# Tuning an antibody Fv against L-dopachrome isomerase

The target was L-dopachrome isomerase from Salinivirgaceae, and the binder was an antibody Fv of 241 residues.

Target sequence: MPYFKISMNKLLSGEQKHRALKSMHQLVVEALKKPDRFVMTSIADSQAMHFGLSDDPVAFVEFKSIGLPDTKALSAAICDLIMKEFDIEPDRVYIEFVDEPRNMFGHNRTTFEK

Starting design: VH: QVQLVQSGAEVKKPGSSVKVSCKASGGTSGSSLISWVRQAPGQGLEWMGWIISFTGDTNYAQKFQGRVIITADESSNTAYMELNSLKSEDTAVYYCAKKIRIRVLLGGKEESITIDIWGQGTMVTVSS VL: DIVLTQTPLSLPVSLGDQASISCRSSQSLLGSNGTTYLHWYLQKPGQSPKLLIYKVSNRLSGVPDRFSGSGSGTDFTLKISRVEAEDLGVYFCSQRDLSYRYTFGAGTKLELK

Folding the sequences together gives this model.
Amino acid sequence: MPYFKISMNKLLSGEQKHRALKSMHQLVVEALKKPDRFVMTSIADSQAMHFGLSDDPVAFVEFKSIGLPDTKALSAAICDLIMKEFDIEPDRVYIEFVDEPRNMFGHNRTTFEK
Amino acid sequence: QVQLVQSGAEVKKPGSSVKVSCKASGGTSGSSLISWVRQAPGQGLEWMGWIISFTGDTNYAQKFQGRVIITADESSNTAYMELNSLKSEDTAVYYCAKKIRIRVLLGGKEESITIDIWGQGTMVTVSS
Amino acid sequence: DIVLTQTPLSLPVSLGDQASISCRSSQSLLGSNGTTYLHWYLQKPGQSPKLLIYKVSNRLSGVPDRFSGSGSGTDFTLKISRVEAEDLGVYFCSQRDLSYRYTFGAGTKLELK
Repeated sequence: MPYFKISMNKLLSGEQKHRALKSMHQLVVEALKKPDRFVMTSIADSQAMHFGLSDDPVAFVEFKSIGLPDTKALSAAICDLIMKEFDIEPDRVYIEFVDEPRNMFGHNRTTFEK
Repeated sequence: QVQLVQSGAEVKKPGSSVKVSCKASGGTSGSSLISWVRQAPGQGLEWMGWIISFTGDTNYAQKFQGRVIITADESSNTAYMELNSLKSEDTAVYYCAKKIRIRVLLGGKEESITIDIWGQGTMVTVSS
Repeated sequence: DIVLTQTPLSLPVSLGDQASISCRSSQSLLGSNGTTYLHWYLQKPGQSPKLLIYKVSNRLSGVPDRFSGSGSGTDFTLKISRVEAEDLGVYFCSQRDLSYRYTFGAGTKLELK
């Protein structure tokens, strides 16, 4: 059910993406306690992006799940990951958190509504 | 150019408090990290804490926890550091520093880096 | 907490000498992206510290090329190939963690013999 995507204007190597996708997965599992098989992570590098009339390093994060805990703590953890993996400053990161109802999250021709 | 201008020197008695101001000018305002660092005479630099000016979130060095209060006034681009229960060993020059981005050439390519710029310092003397 | 240990604390030189200043960290400063936030500052008497070298080895614009920084992990060095009078003062290394908590070395005073 969790979907964690990071979009950025930096160019990344394949190795950087591979390592970062693994770190993103681990963050989701530790924060949300969801089964590995339902965690989806995504990176979009080399995007045309501005923030504050600047093309300095920047990232936008989509973090969607059925059930979201303390988003202030998640914001800090995500910014730490982004600084550690991509050297992008926290003040150039936006995060959109979305806590989805079960009937609004589709999978395998159905939803998670039981 | 961003510049940091600090309030003037102060002489204080033990047990009192001091509040030093740091005004940023010559740049764009925004969510900004302002740090405070002090230097006792003839000694090294000692980090005291920081504030994120827009949110008011702070982080203090353990040595100063409970004695230091860092605040910011977004409308005037001014940060403040207040140190309470002053002792003679608090005699120091107090600096503010602001995180900024500059563009540099690295190997012929333009890159953006993050550095700190420093205020001129404020001498605080604590004497009986 | 990370401790930065500078040696020597005082470095007497003659003009034209090579100078070498060490900064040792109690923990590795190498980040997962290969970045190390270790910086070198010069403070002249009555002035605020001024940045010379950022991220171990990068000279800030306007810093003479006689200054060089090197090192990795826990051991870092600032070298001045030929000391000039304007280079005299106190040199500090600094580091920051991901939460922007800073620590500084105690400083090395570069002074004439």

All structures and binding effects described here came from computation, so they are informed guesses and not measurements. Heavy-chain residues carry the prefix H:, light-chain residues carry L:, and unprefixed residues belong to the target. Numbering is sequential along each chain, without a standard antibody scheme.

The starting design met the target's acidic loops mostly with positive charges. In CDR-H3, H:Lys99 paired with Glu89 and Asp91, H:Arg101 with Asp91, and H:Arg103 with Asp55 and Asp56. L:Lys55 paired with Asp87 and L:Arg96 with Glu89, while H:Asp57 reversed the pattern by pairing with Lys72. CDR-L1 and CDR-L3 lay against the helical stretch containing Met83 and Lys84.

Each mutant was made from, and compared with, the best design so far, called the incumbent.

## 1. L:S32K

With L:S32K in CDR-L1, predicted binding stayed about the same. The serine had rested against Lys84 and hydrogen-bonded to its backbone. The lysine gave up that bond but made a salt bridge with Glu85 and a backbone hydrogen bond to Arg19. It also brought its positive charge close to that of Lys84, so gains and costs may have cancelled. The starting design remained the incumbent.

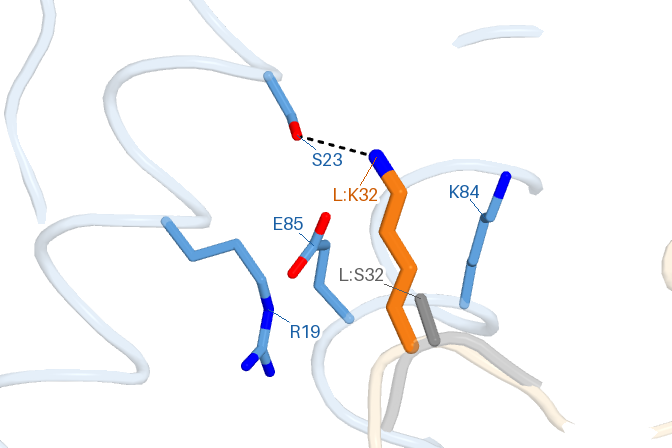
L:S32K is shown with Arg19, Ser23, Lys84 and Glu85, the old side chain in gray, the new one in orange and the target's residues in blue. Throughout, dashed lines are the polar contacts of just the one model drawn; some don't hold up in repeat predictions, and the text doesn't count them.

## 2. L:unchanged, H:R103H

The CDR-H3 change H:R103H left predicted affinity essentially level. Arginine had formed salt bridges with Asp55 and Asp56, whereas histidine lay against Asp56 and hydrogen-bonded to it. Elsewhere, L:Tyr37 gained packing with Asp87. A full positive charge thus seemed dispensable here, at least when another polar contact replaced it. The change was not kept.

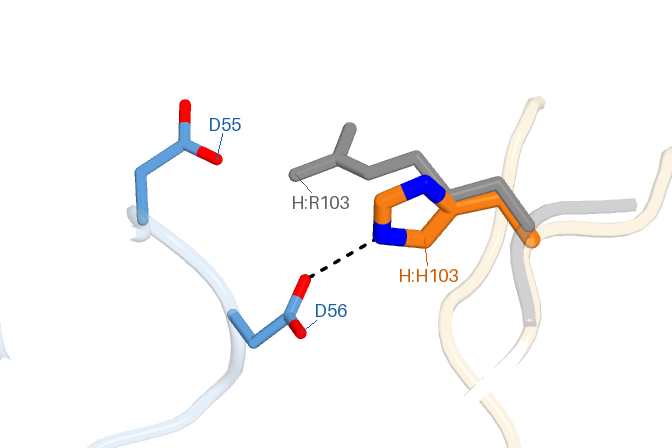
H:R103H is shown beside Asp55 and Asp56.

## 3. L:L98V

L:L98V, in CDR-L3, made predicted binding stronger. Leucine had touched only Met83, but the smaller valine nestled against Asp80, Met83 and Lys84. L:Ser99 gained a hydrogen bond to Asp80, L:Ser32 gained a backbone hydrogen bond to Arg19, and L:Tyr37 settled against Asp87, although H:Arg103 lost its bridge to Asp55.

The shorter side chain probably let the light chain sit more snugly on the helix, showing how removing atoms can broaden an interface. This mutant became the incumbent.

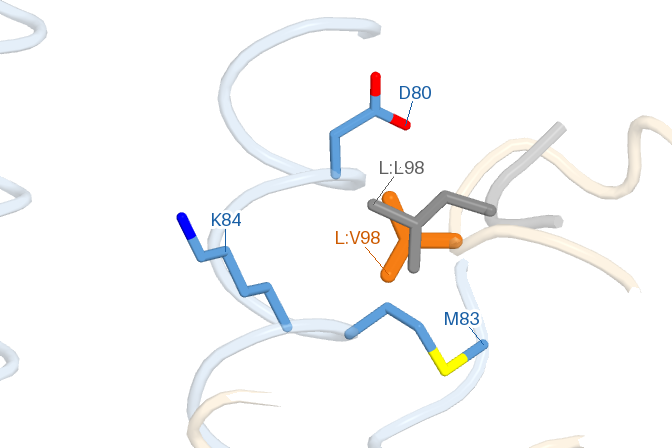
L:L98V is shown with Asp80, Met83 and Lys84.

## 4. L:G31Y

Predicted affinity increased with L:G31Y in CDR-L1. Glycine had made no lasting contact with the target, while tyrosine lay against Lys84. The long hydrocarbon stem of a lysine offers a good surface for an aromatic ring, which may explain the gain.

The neighbours adjusted too. L:Ser32 gave up its side-chain contacts with Lys84 and leaned on Glu85, and L:Asn33 gained packing with Phe86 and Asp87. The tyrosine joined L:Val98 in the incumbent.

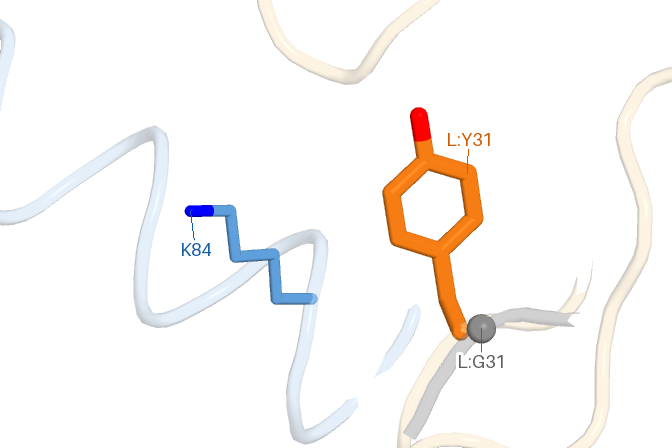
L:G31Y is shown next to Lys84.

## 5. L:Y100H

The CDR-L3 mutant L:Y100H had weaker predicted binding. Like the tyrosine, the histidine hydrogen-bonded to Glu89, and it also touched Pro90, so the contacts did not explain the loss. The larger tyrosine ring may simply have fitted better. The incumbent kept its tyrosine.

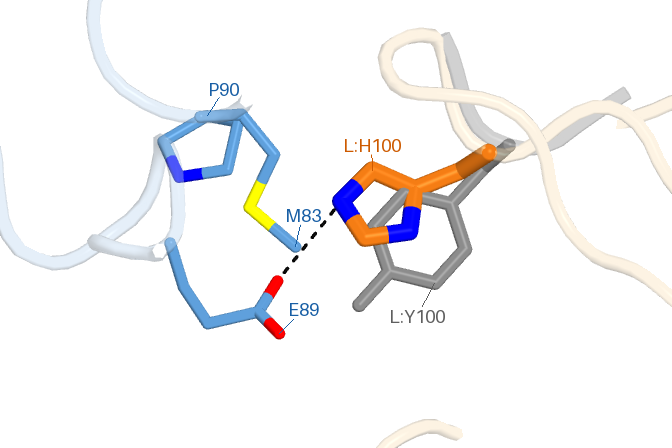
L:Y100H is shown with Met83, Glu89 and Pro90.

## 6. H:R101I

Predicted affinity decreased sharply with H:R101I in CDR-H3. The arginine had formed a salt bridge with Asp91 while lying against Arg92. With isoleucine, the Fv could not be placed reliably on the target, so its new contacts were unknown. A short, nonpolar side chain cannot pair with an aspartate, and that pairing may have helped anchor the whole binder. The mutant was discarded.

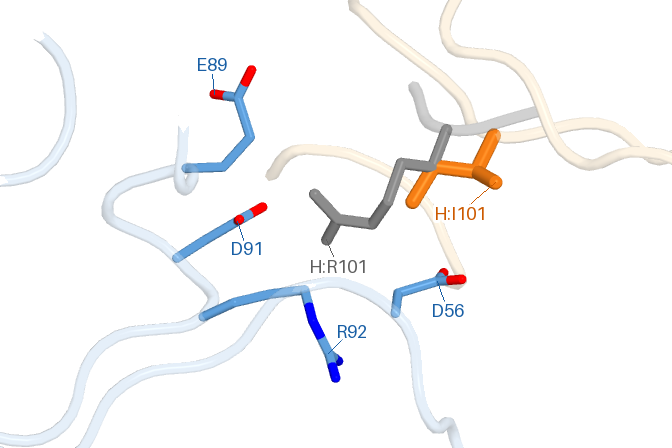
H:R101I, laid onto the earlier design's pose, is shown with Asp56, Glu89, Asp91 and Arg92.

## 7. L:V98G

L:V98G weakened predicted binding. Where valine had fitted against Asp80, Met83 and Lys84, glycine only grazed Asp80 and Pro90. L:Ser99 lost its hydrogen bond to Asp80, while L:Tyr100 picked up contact with Pro90. Trimming leucine to valine had helped, but removing the side chain altogether apparently left too little to cover the helix. Valine stayed.

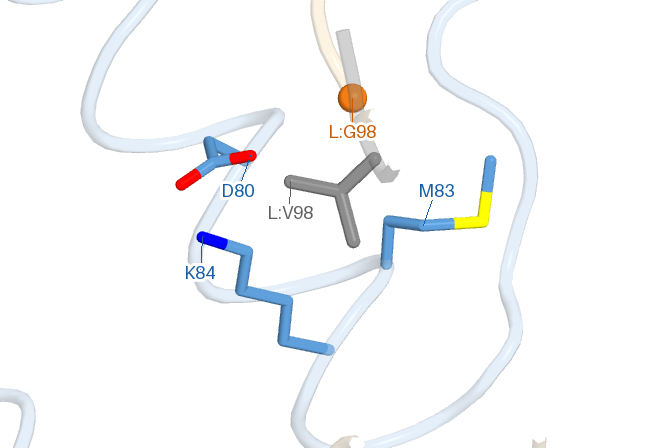
L:V98G is shown with Asp80, Met83 and Lys84.

## 8. L:S99H

With L:S99H in CDR-L3, predicted affinity decreased. Histidine preserved the serine's hydrogen bond to Asp80 and added packing against it, which gave no local reason for the decline. Across the interface, however, H:Arg101 now lay close to the like-charged Arg92. The rigid ring may have nudged the Fv into a less comfortable position. The change was dropped.

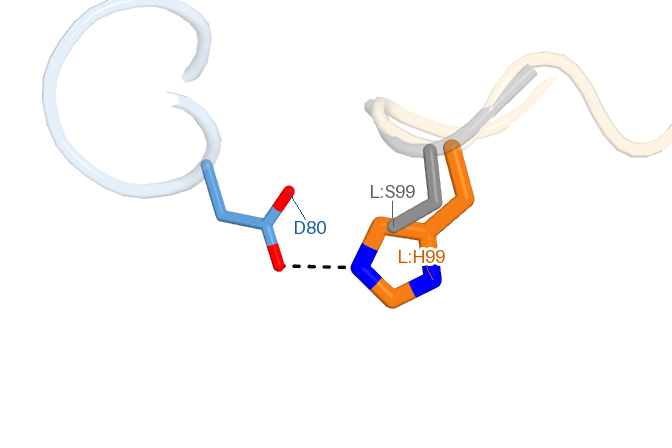
L:S99H is shown beside Asp80.

## 9. L:S99Y

Predicted binding was much weaker for L:S99Y. The hydrogen bond to Asp80 vanished, and the tyrosine scarcely reached that residue. L:Ser32 also came away from Glu85. H:Arg101 gained packing and a salt bridge with Asp56, but again approached the charge of Arg92. Taken with the histidine result, this suggested that rings fitted poorly here, the larger one especially. The incumbent was unchanged.

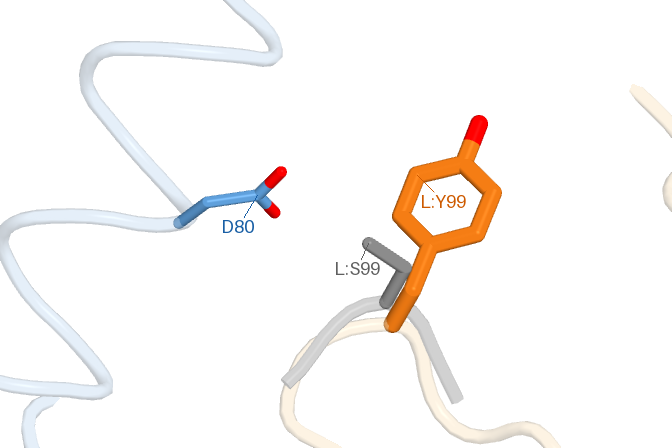
L:S99Y is shown beside Asp80.

## 10. H:R101Q + L:Y100E

The double mutant H:R101Q + L:Y100E showed a large decrease in predicted affinity. Glutamine rested on Asp56, without the arginine's salt bridge to Asp91 or its contact with Arg92. Glutamate replaced the tyrosine's hydrogen bond to Glu89 with a negative charge near that same acid. L:Asn33 lost touch with Phe86 and Asp87, and L:Ser99 lost its bond to Asp80.

New links from H:Ser31 to Asp91 and from H:Arg103 to Asp55 did not compensate. Both changes plausibly suited this acidic surface badly, but their effects could not be separated. Neither was kept.

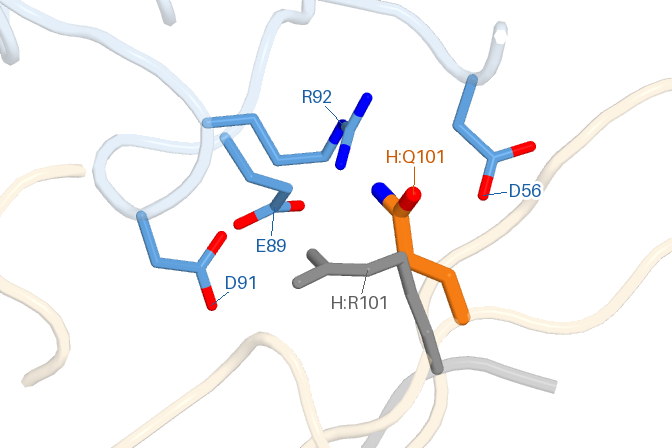
The H:R101Q change is shown with Asp56, Glu89, Asp91 and Arg92.

## 11. L:V98L

Restoring leucine with L:V98L, now in the presence of L:Tyr31, made predicted binding far weaker. Leucine touched Asp80, Met83 and Lys84, just as valine had. L:Ser32 exchanged its packing on Glu85 for hydrogen bonds to Glu85 and the Lys84 backbone, and H:Arg101 came near the charge of Arg92.

These shifts hardly accounted for so large a loss. Still, valine had now outperformed leucine in both settings, as well as glycine, which suggested a narrow size preference. It remained in the incumbent.

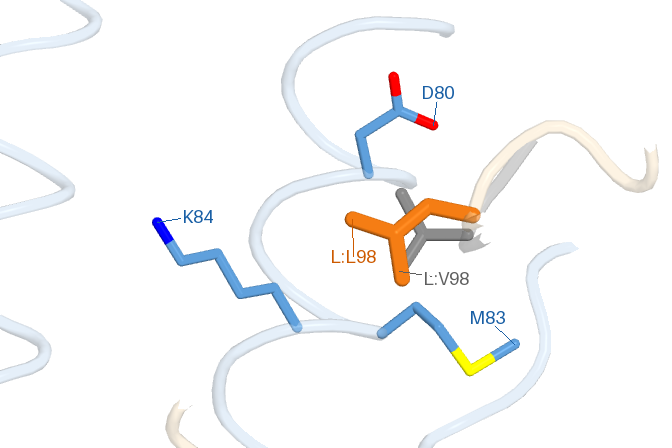
L:V98L is shown with Asp80, Met83 and Lys84.

## 12. H:R103Y + L:S32N

Predicted affinity barely moved with H:R103Y + L:S32N. Tyrosine replaced the arginine's salt bridge to Asp56 with a hydrogen bond and packing, while H:Ser112 lost its own bond to Asp56. Asparagine kept the serine's packing on Arg19 and Glu85, and made hydrogen bonds involving Arg19, Glu85 and the Lys84 backbone. L:Arg96 also gained contact with Met83.

Both positions had tolerated a change before, though opposing effects could have cancelled in this pair. The incumbent stood.

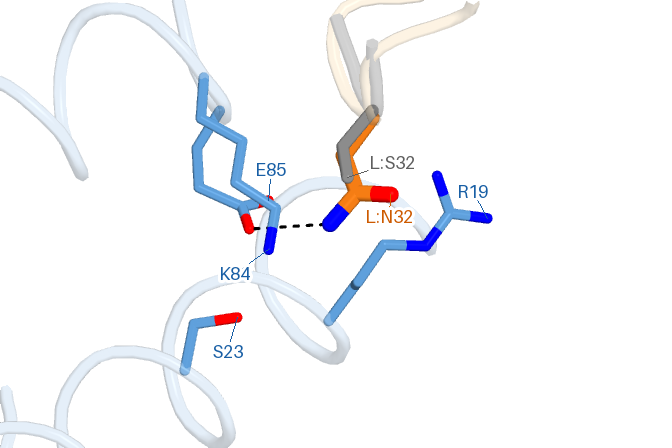
The L:S32N change is shown with Arg19, Ser23, Lys84 and Glu85.

## 13. H:D57K

H:D57K, a charge reversal in CDR-H2, decreased predicted affinity. Aspartate had formed a salt bridge with Lys72, whereas lysine found no consistent partner. Although much of the site was acidic, this position faced a positive charge, and losing the pairing probably caused the decline. The aspartate was retained.

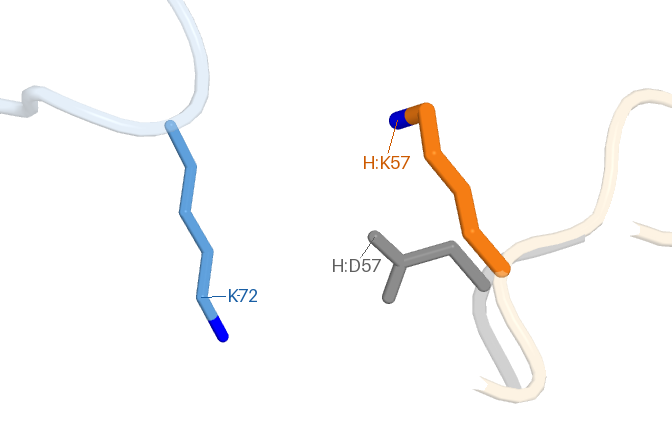
H:D57K is shown with Lys72.

## 14. L:N33S + L:S99K

Predicted binding was stronger with L:N33S + L:S99K. In CDR-L3, lysine lay against Asp80 and turned the serine's hydrogen bond into a salt bridge. Its flexible, charged side chain may have suited a spot where rings had fared poorly.

In CDR-L1, serine gave up the asparagine's side-chain hydrogen bonds to the Met83 and Lys84 backbone, along with packing on Lys84 and Asp87. It kept the backbone-to-backbone bond with Lys84 and the contacts with Glu85 and Phe86. L:Ser32 gained its own backbone bond to Lys84, and L:Thr35 came to rest on Asp87. Neither change was tested alone, so the credit belonged to the pair, and both entered the incumbent.

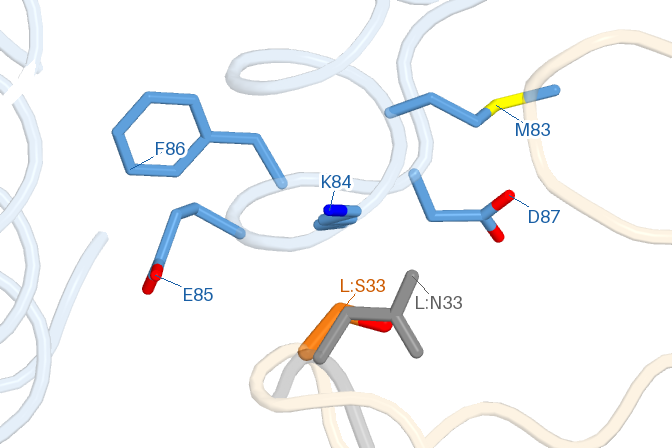
The L:N33S change is shown with Met83, Lys84, Glu85, Phe86 and Asp87.

## What the predictions favor

The best design carried L:G31Y + L:N33S + L:L98V + L:S99K, with the heavy chain unaltered. Its predicted binding was much stronger than that of the starting design, although confidence in the modelled interface was only moderate.

Final design: VH: QVQLVQSGAEVKKPGSSVKVSCKASGGTSGSSLISWVRQAPGQGLEWMGWIISFTGDTNYAQKFQGRVIITADESSNTAYMELNSLKSEDTAVYYCAKKIRIRVLLGGKEESITIDIWGQGTMVTVSS VL: DIVLTQTPLSLPVSLGDQASISCRSSQSLLYSSGTTYLHWYLQKPGQSPKLLIYKVSNRLSGVPDRFSGSGSGTDFTLKISRVEAEDLGVYFCSQRDVKYRYTFGAGTKLELK

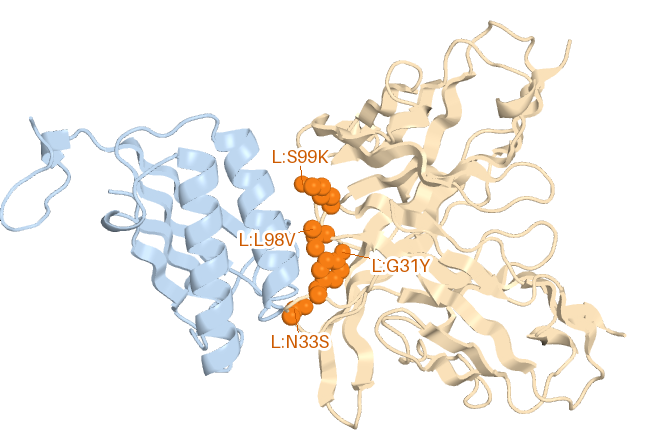
The whole final complex is shown with the target in pale blue, the binder in pale orange and the side chains that differ from the start as orange spheres.

On the helical side of the site, the predictions favored a close fit: compact L:Val98 against Asp80, Met83 and Lys84, and aromatic L:Tyr31 over Lys84. Positively charged L:Lys99 facing Asp80 and small L:Ser33 were favored as a pair.

Elsewhere they favored matched charges and polar partners, with H:Arg101 at Asp91, H:Asp57 at Lys72 and L:Tyr100 at Glu89. H:Lys99, L:Lys55 and L:Arg96 also formed salt bridges in the final design but were never varied. H:103 and L:32 appeared to accept several side chains capable of polar contacts.

The predictions argued against leucine or glycine at L:98, rings at L:99, histidine at L:100, loss of the charge at H:101, and positive charge facing Lys72. An acid beside Glu89 also looked unfavorable, though it was tested only in combination.